The starting design is an 84-residue helical minibinder against a minor capsid protein from an unclassified Caudoviricetes virus, possibly just one domain of that protein.

Target: MARSEVNYIYDAAAAFRAPGLAALTADATLGTFALDKLVNVRPSSQRGKLASQEYDIVIVVESAVTPNADETYRVNAVVDGVTVGSLLLAGAGQYVLCLDAATIEKVAATHAEIALALDVSGTAPSIKLSAWIV

Starting binder: MSFLDELLDIALELERSERRIMREGRKFSPEKMARIRAAYRSSRKNIRIQIRNARRHAGSDAYRKELIRDIRRMIRRLYKLATA

The binder's second helix lies across the target's strands, forming salt bridges with target Glu54 and Asp56 and packing against target Val96 and Cys98. The loop after it meets the target's loops, while the third helix covers target Leu88 and pairs with target Arg74.

All structures and binding effects here are computed, and none has been tested by experiment. Each step alters the parent, the best design so far. Residues belong to the binder unless marked as the target's.

## Step 1: Positions 38 and 53

In the second helix, Ala38 has no steady contact and Asn53 rests on target Tyr95. What does Ala38→Ser + Asn53→Met do?

Prediction: The modelled interaction gets much stronger, and this becomes the parent. Ser38 hydrogen-bonds to target Asp100 and the target's Ala51 backbone, while Met53 spreads over target Gly93, Gln94 and Tyr95. Both the added hydroxyl and the flexible nonpolar chain could contribute.

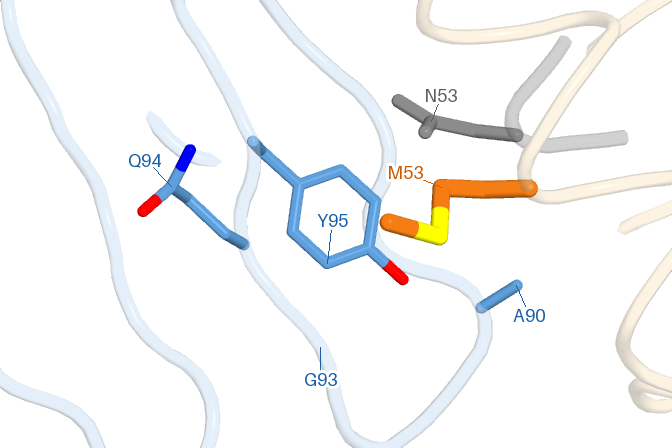
Asn53→Met beside target Gly93, Gln94 and Tyr95, with the old side chain gray, the new one orange and target residues blue. The close-ups each come from a single predicted structure, whose polar contacts are dashed; the text follows the consensus of the predictions, so the two can differ.

## Step 2: Positions 35 and 60

Arg35 sits near the like-charged target Lys106. In the loop, Ser60 touches target Thr66 and Ala69 and hydrogen-bonds to the target's Glu71 backbone. How does Arg35→Val + Ser60→Gln fare?

Prediction: Much weaker in the model. Both new residues only graze the target, and Gln50 and His57 lose hydrogen bonds to its backbone. Glutamine may be too long for serine's niche.

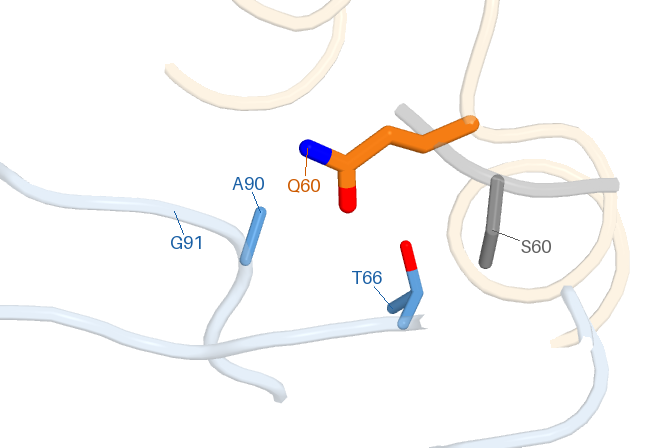
Ser60→Gln near target Thr66, Ala90 and Gly91.

## Step 3: Positions 38 and 67

Ser38 bonds to target Ala51 and Asp100, and Leu67 in the third helix leans on target Leu88. What follows from Ser38→Asp + Leu67→Lys?

Prediction: The modelled interaction weakens sharply, leaving no reliable placement. Aspartate may repel target Asp100, and lysine brings charge to a greasy contact.

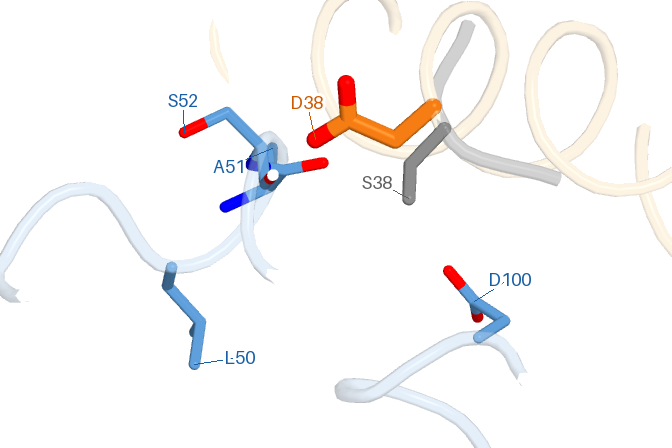
Ser38→Asp overlaid on the parent's pose, near target Ala51 and Asp100.

## Step 4: Positions 34 and 67

Ala34, in the second helix, just brushes target Ala51, and Leu67 meets target Leu88. What about Ala34→Gly + Leu67→Lys?

Prediction: Again the modelled interaction is far weaker and the pose uncertain. The shared lysine swap suggests that the leucine pairing matters.

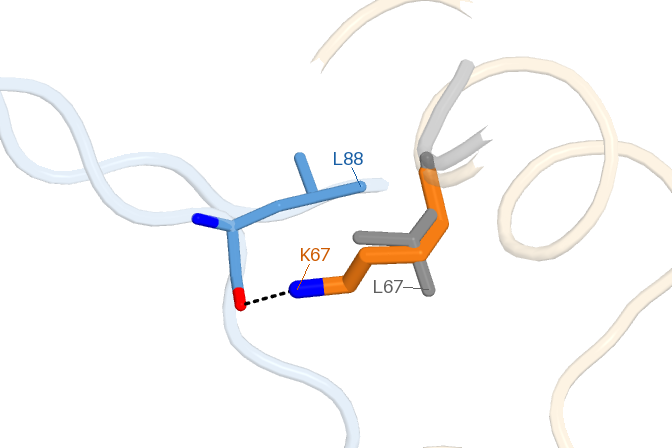
Leu67→Lys beside target Leu88.

## Step 5: Positions 60 and 62

Ser60 bonds to the target's Glu71 backbone. Ala62, early in the third helix, touches target Asp70 and shares a backbone hydrogen bond with target Ala69. What comes of Ser60→Asp + Ala62→Ser?

Prediction: A large weakening is computed, with no dependable pose. The target loop is already acidic and may resist another negative charge.

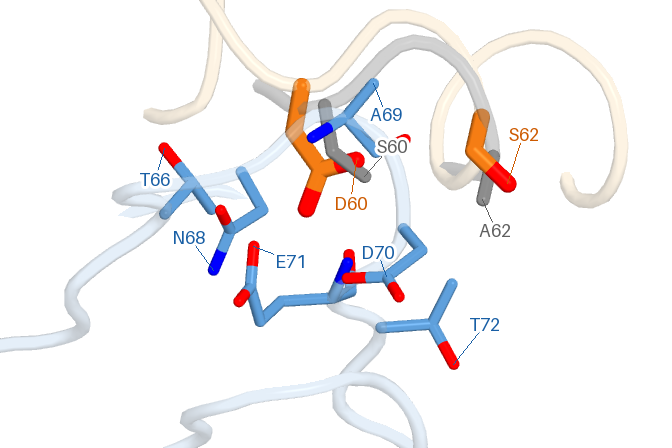
Ser60→Asp + Ala62→Ser overlaid on the parent's pose, near target Ala69, Asp70 and Glu71.

## Step 6: Positions 60 and 63

Ser60 nestles against the target's acidic loop, while Tyr63 covers target Leu88 and Ala90. How does the interface respond to Ser60→Ala + Tyr63→Lys?

Prediction: The modelled interaction becomes much weaker, and the binder finds no convincing position. Losing the hydroxyl, the ring's nonpolar cover or both could be responsible.

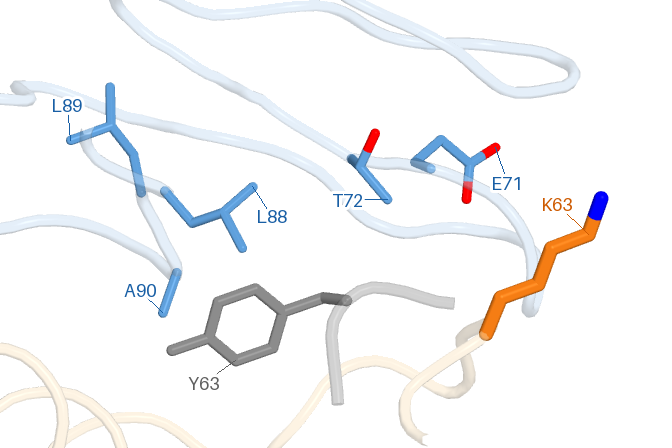
Tyr63→Lys overlaid on the parent's pose, near target Leu88 and Ala90.

## Step 7: Positions 45 and 60

Lys45, in the second helix, pairs with target Glu54 and Asp56 and touches target Cys98. Ser60 bonds to target Glu71. Where does Lys45→Arg + Ser60→Ala lead?

Prediction: To a much weaker modelled interaction. Arg45 keeps both salt bridges but approaches the positive target Arg3. Ala60 retains only the contact with target Ala69, so the missing hydroxyl is a plausible cause.

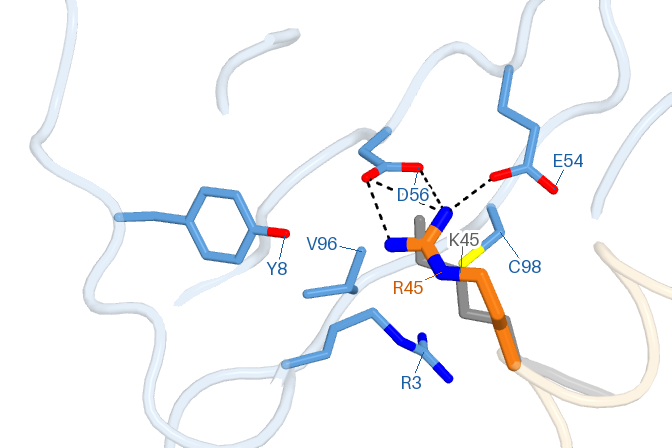
Lys45→Arg among target Arg3, Glu54, Asp56 and Cys98.

## Step 8: Positions 57 and 60

In the loop, His57 lies along target Ala90, Gly91 and Ala92, bonding to the last one's backbone, while Ser60 holds target Glu71. What happens with His57→Ala + Ser60→Gly?

Prediction: The modelled interaction is greatly weakened, with no trustworthy pose. Removing both hydrogen-bonding side chains probably loosens the loop's hold.

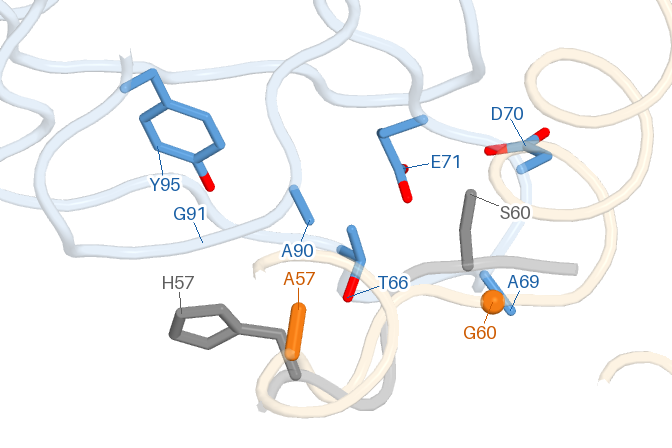
His57→Ala + Ser60→Gly near target Glu71, Ala90 and Gly91.

## Step 9: Positions 53 and 63

Met53 spans target Gly93 to Tyr95, and Tyr63 covers target Leu88 and Ala90. How do the branched side chains of Met53→Ile + Tyr63→Val fare?

Prediction: Far weaker in the model, with the placement unresolved. Both are nonpolar, but they may lack the reach of the residues they replace.

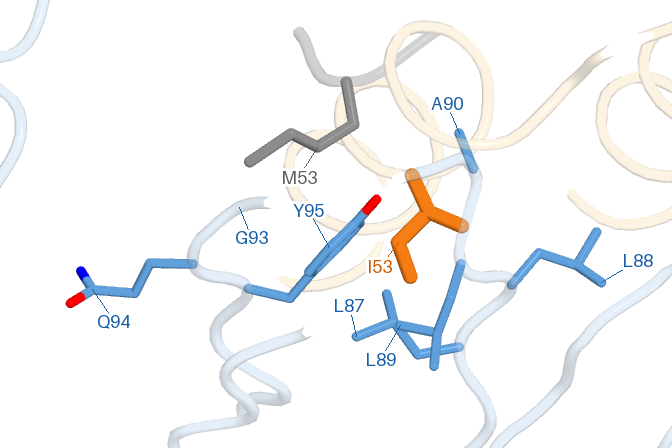
Met53→Ile overlaid on the parent's pose, near target Gly93, Gln94 and Tyr95.

## Step 10: Positions 34 and 56

Ala34 grazes target Ala51, and Arg56, at the end of the second helix, has no steady partner. What is the effect of Ala34→Gly + Arg56→Gln?

Prediction: The modelled interaction is essentially unchanged, so the parent stays. Neither new residue holds the target. Tolerance of Gly34 here points to Leu67→Lys as the trouble in step 4.

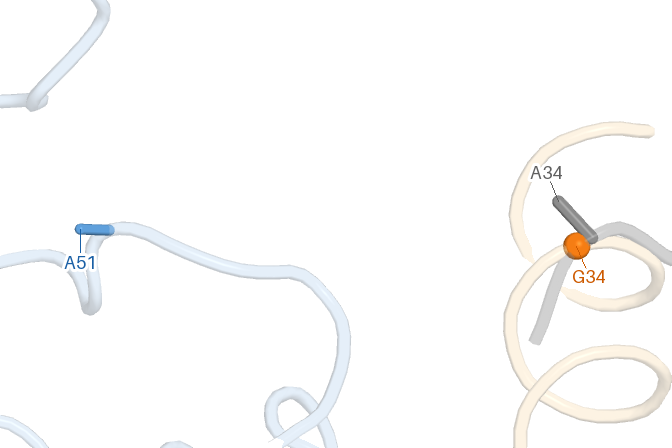
Ala34→Gly near target Ala51.

## Step 11: Positions 42 and 70

Ser42, in the second helix, lightly touches target Glu54 and Cys98 to Asp100. The binder's Asp70 pairs with target Arg74. What does Ser42→Arg + Asp70→Glu bring?

Prediction: The modelled interaction holds about level, and the parent stands. Glu70 keeps its salt bridge, and Arg42 adds bridges to target Glu54 and Asp100. However, Lys45 and Ser38 lose their bonds to those same acids, so the gains may cancel.

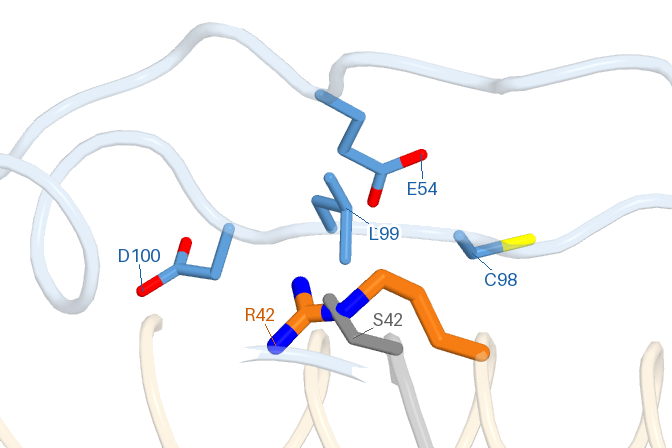
Ser42→Arg beside target Glu54, Cys98 and Asp100.

## Step 12: Positions 42 and 62

Ser42 skims the surface around target Cys98, while Ala62 sits against target Ala69 and Asp70. What results from Ser42→Ala + Ala62→Lys?

Prediction: The modelled interaction gets stronger, making this the new parent. Ala42 fits against target Cys98 and Asp100. Lys62 reaches target Thr72 and hydrogen-bonds to target Ser121 and the target's Asp70 backbone. These additions seem to outweigh Ser60's lost bond to target Glu71.

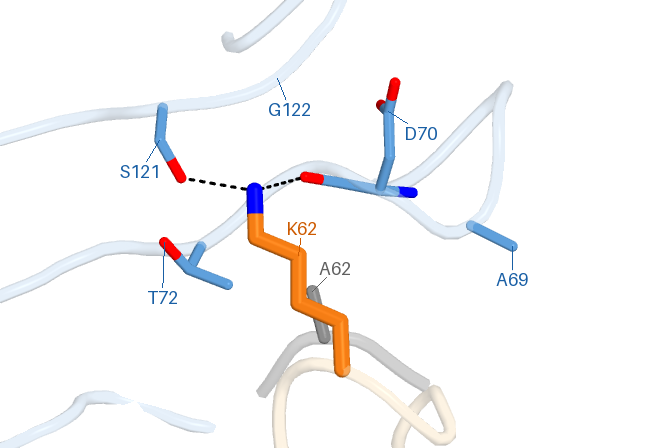
Ala62→Lys beside target Asp70, Thr72 and Ser121.

## Step 13: Positions 12 and 57

Leu12, in the first helix, has no steady target contact, while His57 lines target Ala90 to Ala92. How does Leu12→Arg + His57→Ser turn out?

Prediction: The modelled interaction weakens greatly. Arg12 finds no partner, and Ser57 merely brushes target Ala90. Serine probably cannot replace the ring's packing and hydrogen bond, though arginine could also disturb the binder's fold.

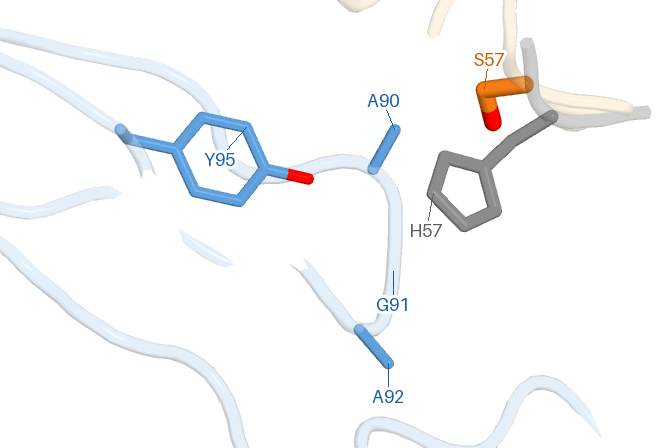
His57→Ser near target Ala90, Gly91 and Ala92.

## Step 14: Positions 53 and 74

Met53 covers target Gly93 to Tyr95, and Met74 in the third helix lacks a steady contact. What does Met53→Asn + Met74→Arg change?

Prediction: A much weaker interaction is computed. Asn53 touches only target Tyr95, and the binder's Arg74 grazes target Ser86. This supports a role for methionine in step 1, although the second swap prevents a clean test.

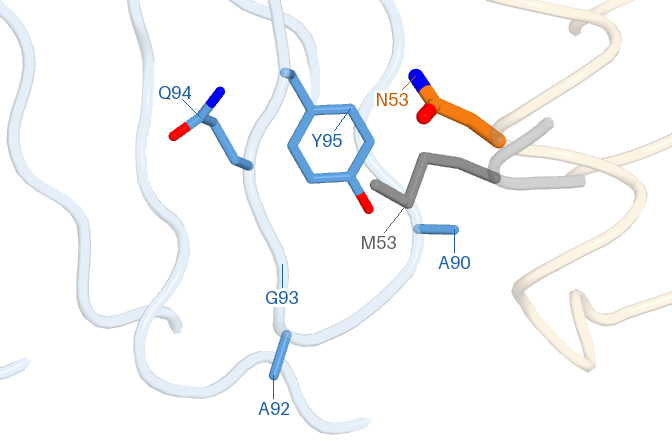
Met53→Asn beside target Gly93, Gln94 and Tyr95.

## Step 15: Positions 39 and 71

Ala39, in the second helix, makes slight contact with target Asp100, while Ile71 in the third has no steady partner. What follows from Ala39→Phe + Ile71→Leu?

Prediction: The modelled interaction strengthens, and this design takes over as parent. Phe39 lies against target Asp100, and Ser60 regains its bond to target Glu71, though Lys62 loses its bond to target Asp70. The ring may add useful surface, while Leu71, still without a target contact, could adjust the helices' packing.

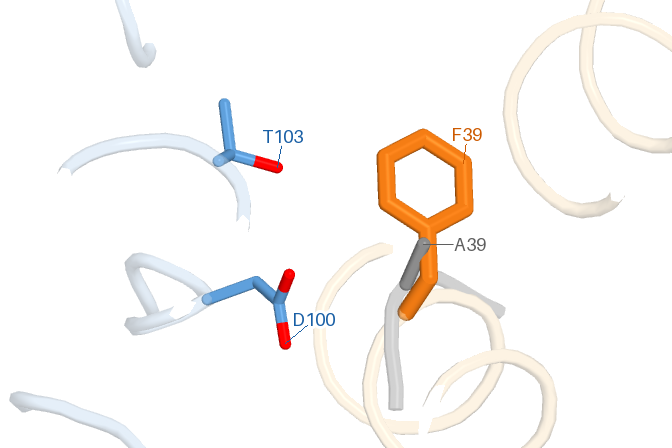
Ala39→Phe near target Asp100 and Thr103.

## Step 16: Positions 45 and 49

Lys45 bridges target Glu54 and Asp56, and Ile49, one helical turn along, rests on target Tyr95. What happens with Lys45→Arg + Ile49→Thr?

Prediction: Little changes in the modelled interaction, and the parent is kept. Both new residues preserve the old contacts. Arginine's acceptability here suggests that Ser60→Ala caused the loss in step 7.

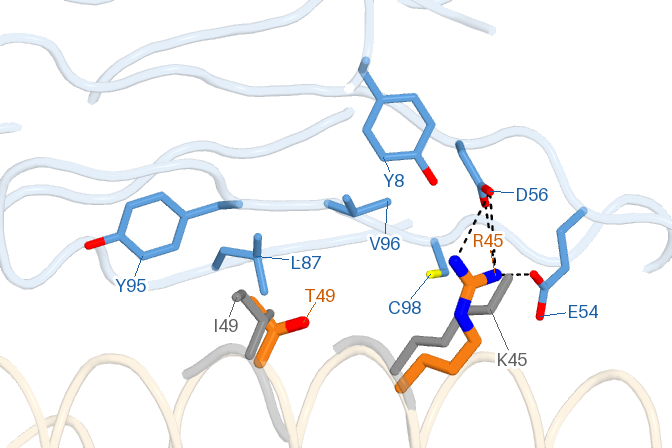
Lys45→Arg + Ile49→Thr near target Glu54, Asp56 and Tyr95.

## What this target wants

The best design comes from step 15 and carries Ala38→Ser + Ala39→Phe + Ser42→Ala + Asn53→Met + Ala62→Lys + Ile71→Leu. Its modelled interaction is much stronger than the starting design's.

Final binder: MSFLDELLDIALELERSERRIMREGRKFSPEKMARIRSFYRASRKNIRIQIRMARRHAGSDKYRKELIRDLRRMIRRLYKLATA

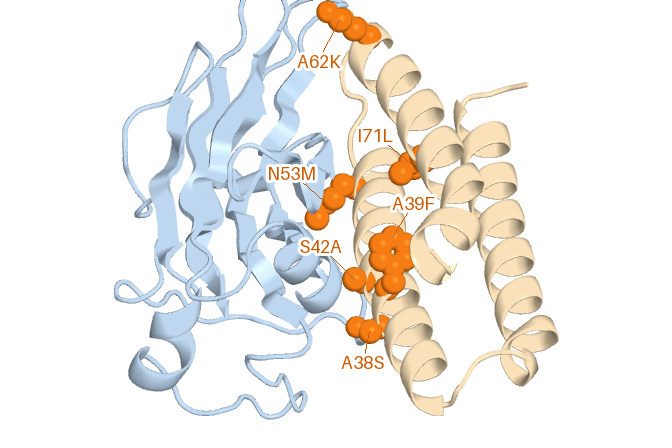
The final complex, with the target pale blue, the binder pale orange and side chains that differ from the start as orange spheres.

Along the second helix, the predictions favor positive residues at 41 and 45 facing target Glu54 and Asp56, and a long, flexible methionine at 53 over target Tyr95. Around target Asp100 they favor Ser38, Phe39 and Ala42, though each arrived alongside another swap.

In the loop, they favor His57 and Ser60, which both hydrogen-bond to the target's backbone. In the third helix, they favor Lys62 reaching target Ser121, the nonpolar surfaces of Tyr63 and Leu67 over target Leu88, and acids at 66 and 70 opposite target Arg74.

The predictions argue against replacing Ser60, shortening residues 53, 57 or 63, putting charge against target Leu88, or placing acids next to the target's own acidic residues. Extra salt bridges appear to offer little when they only take partners from neighboring side chains.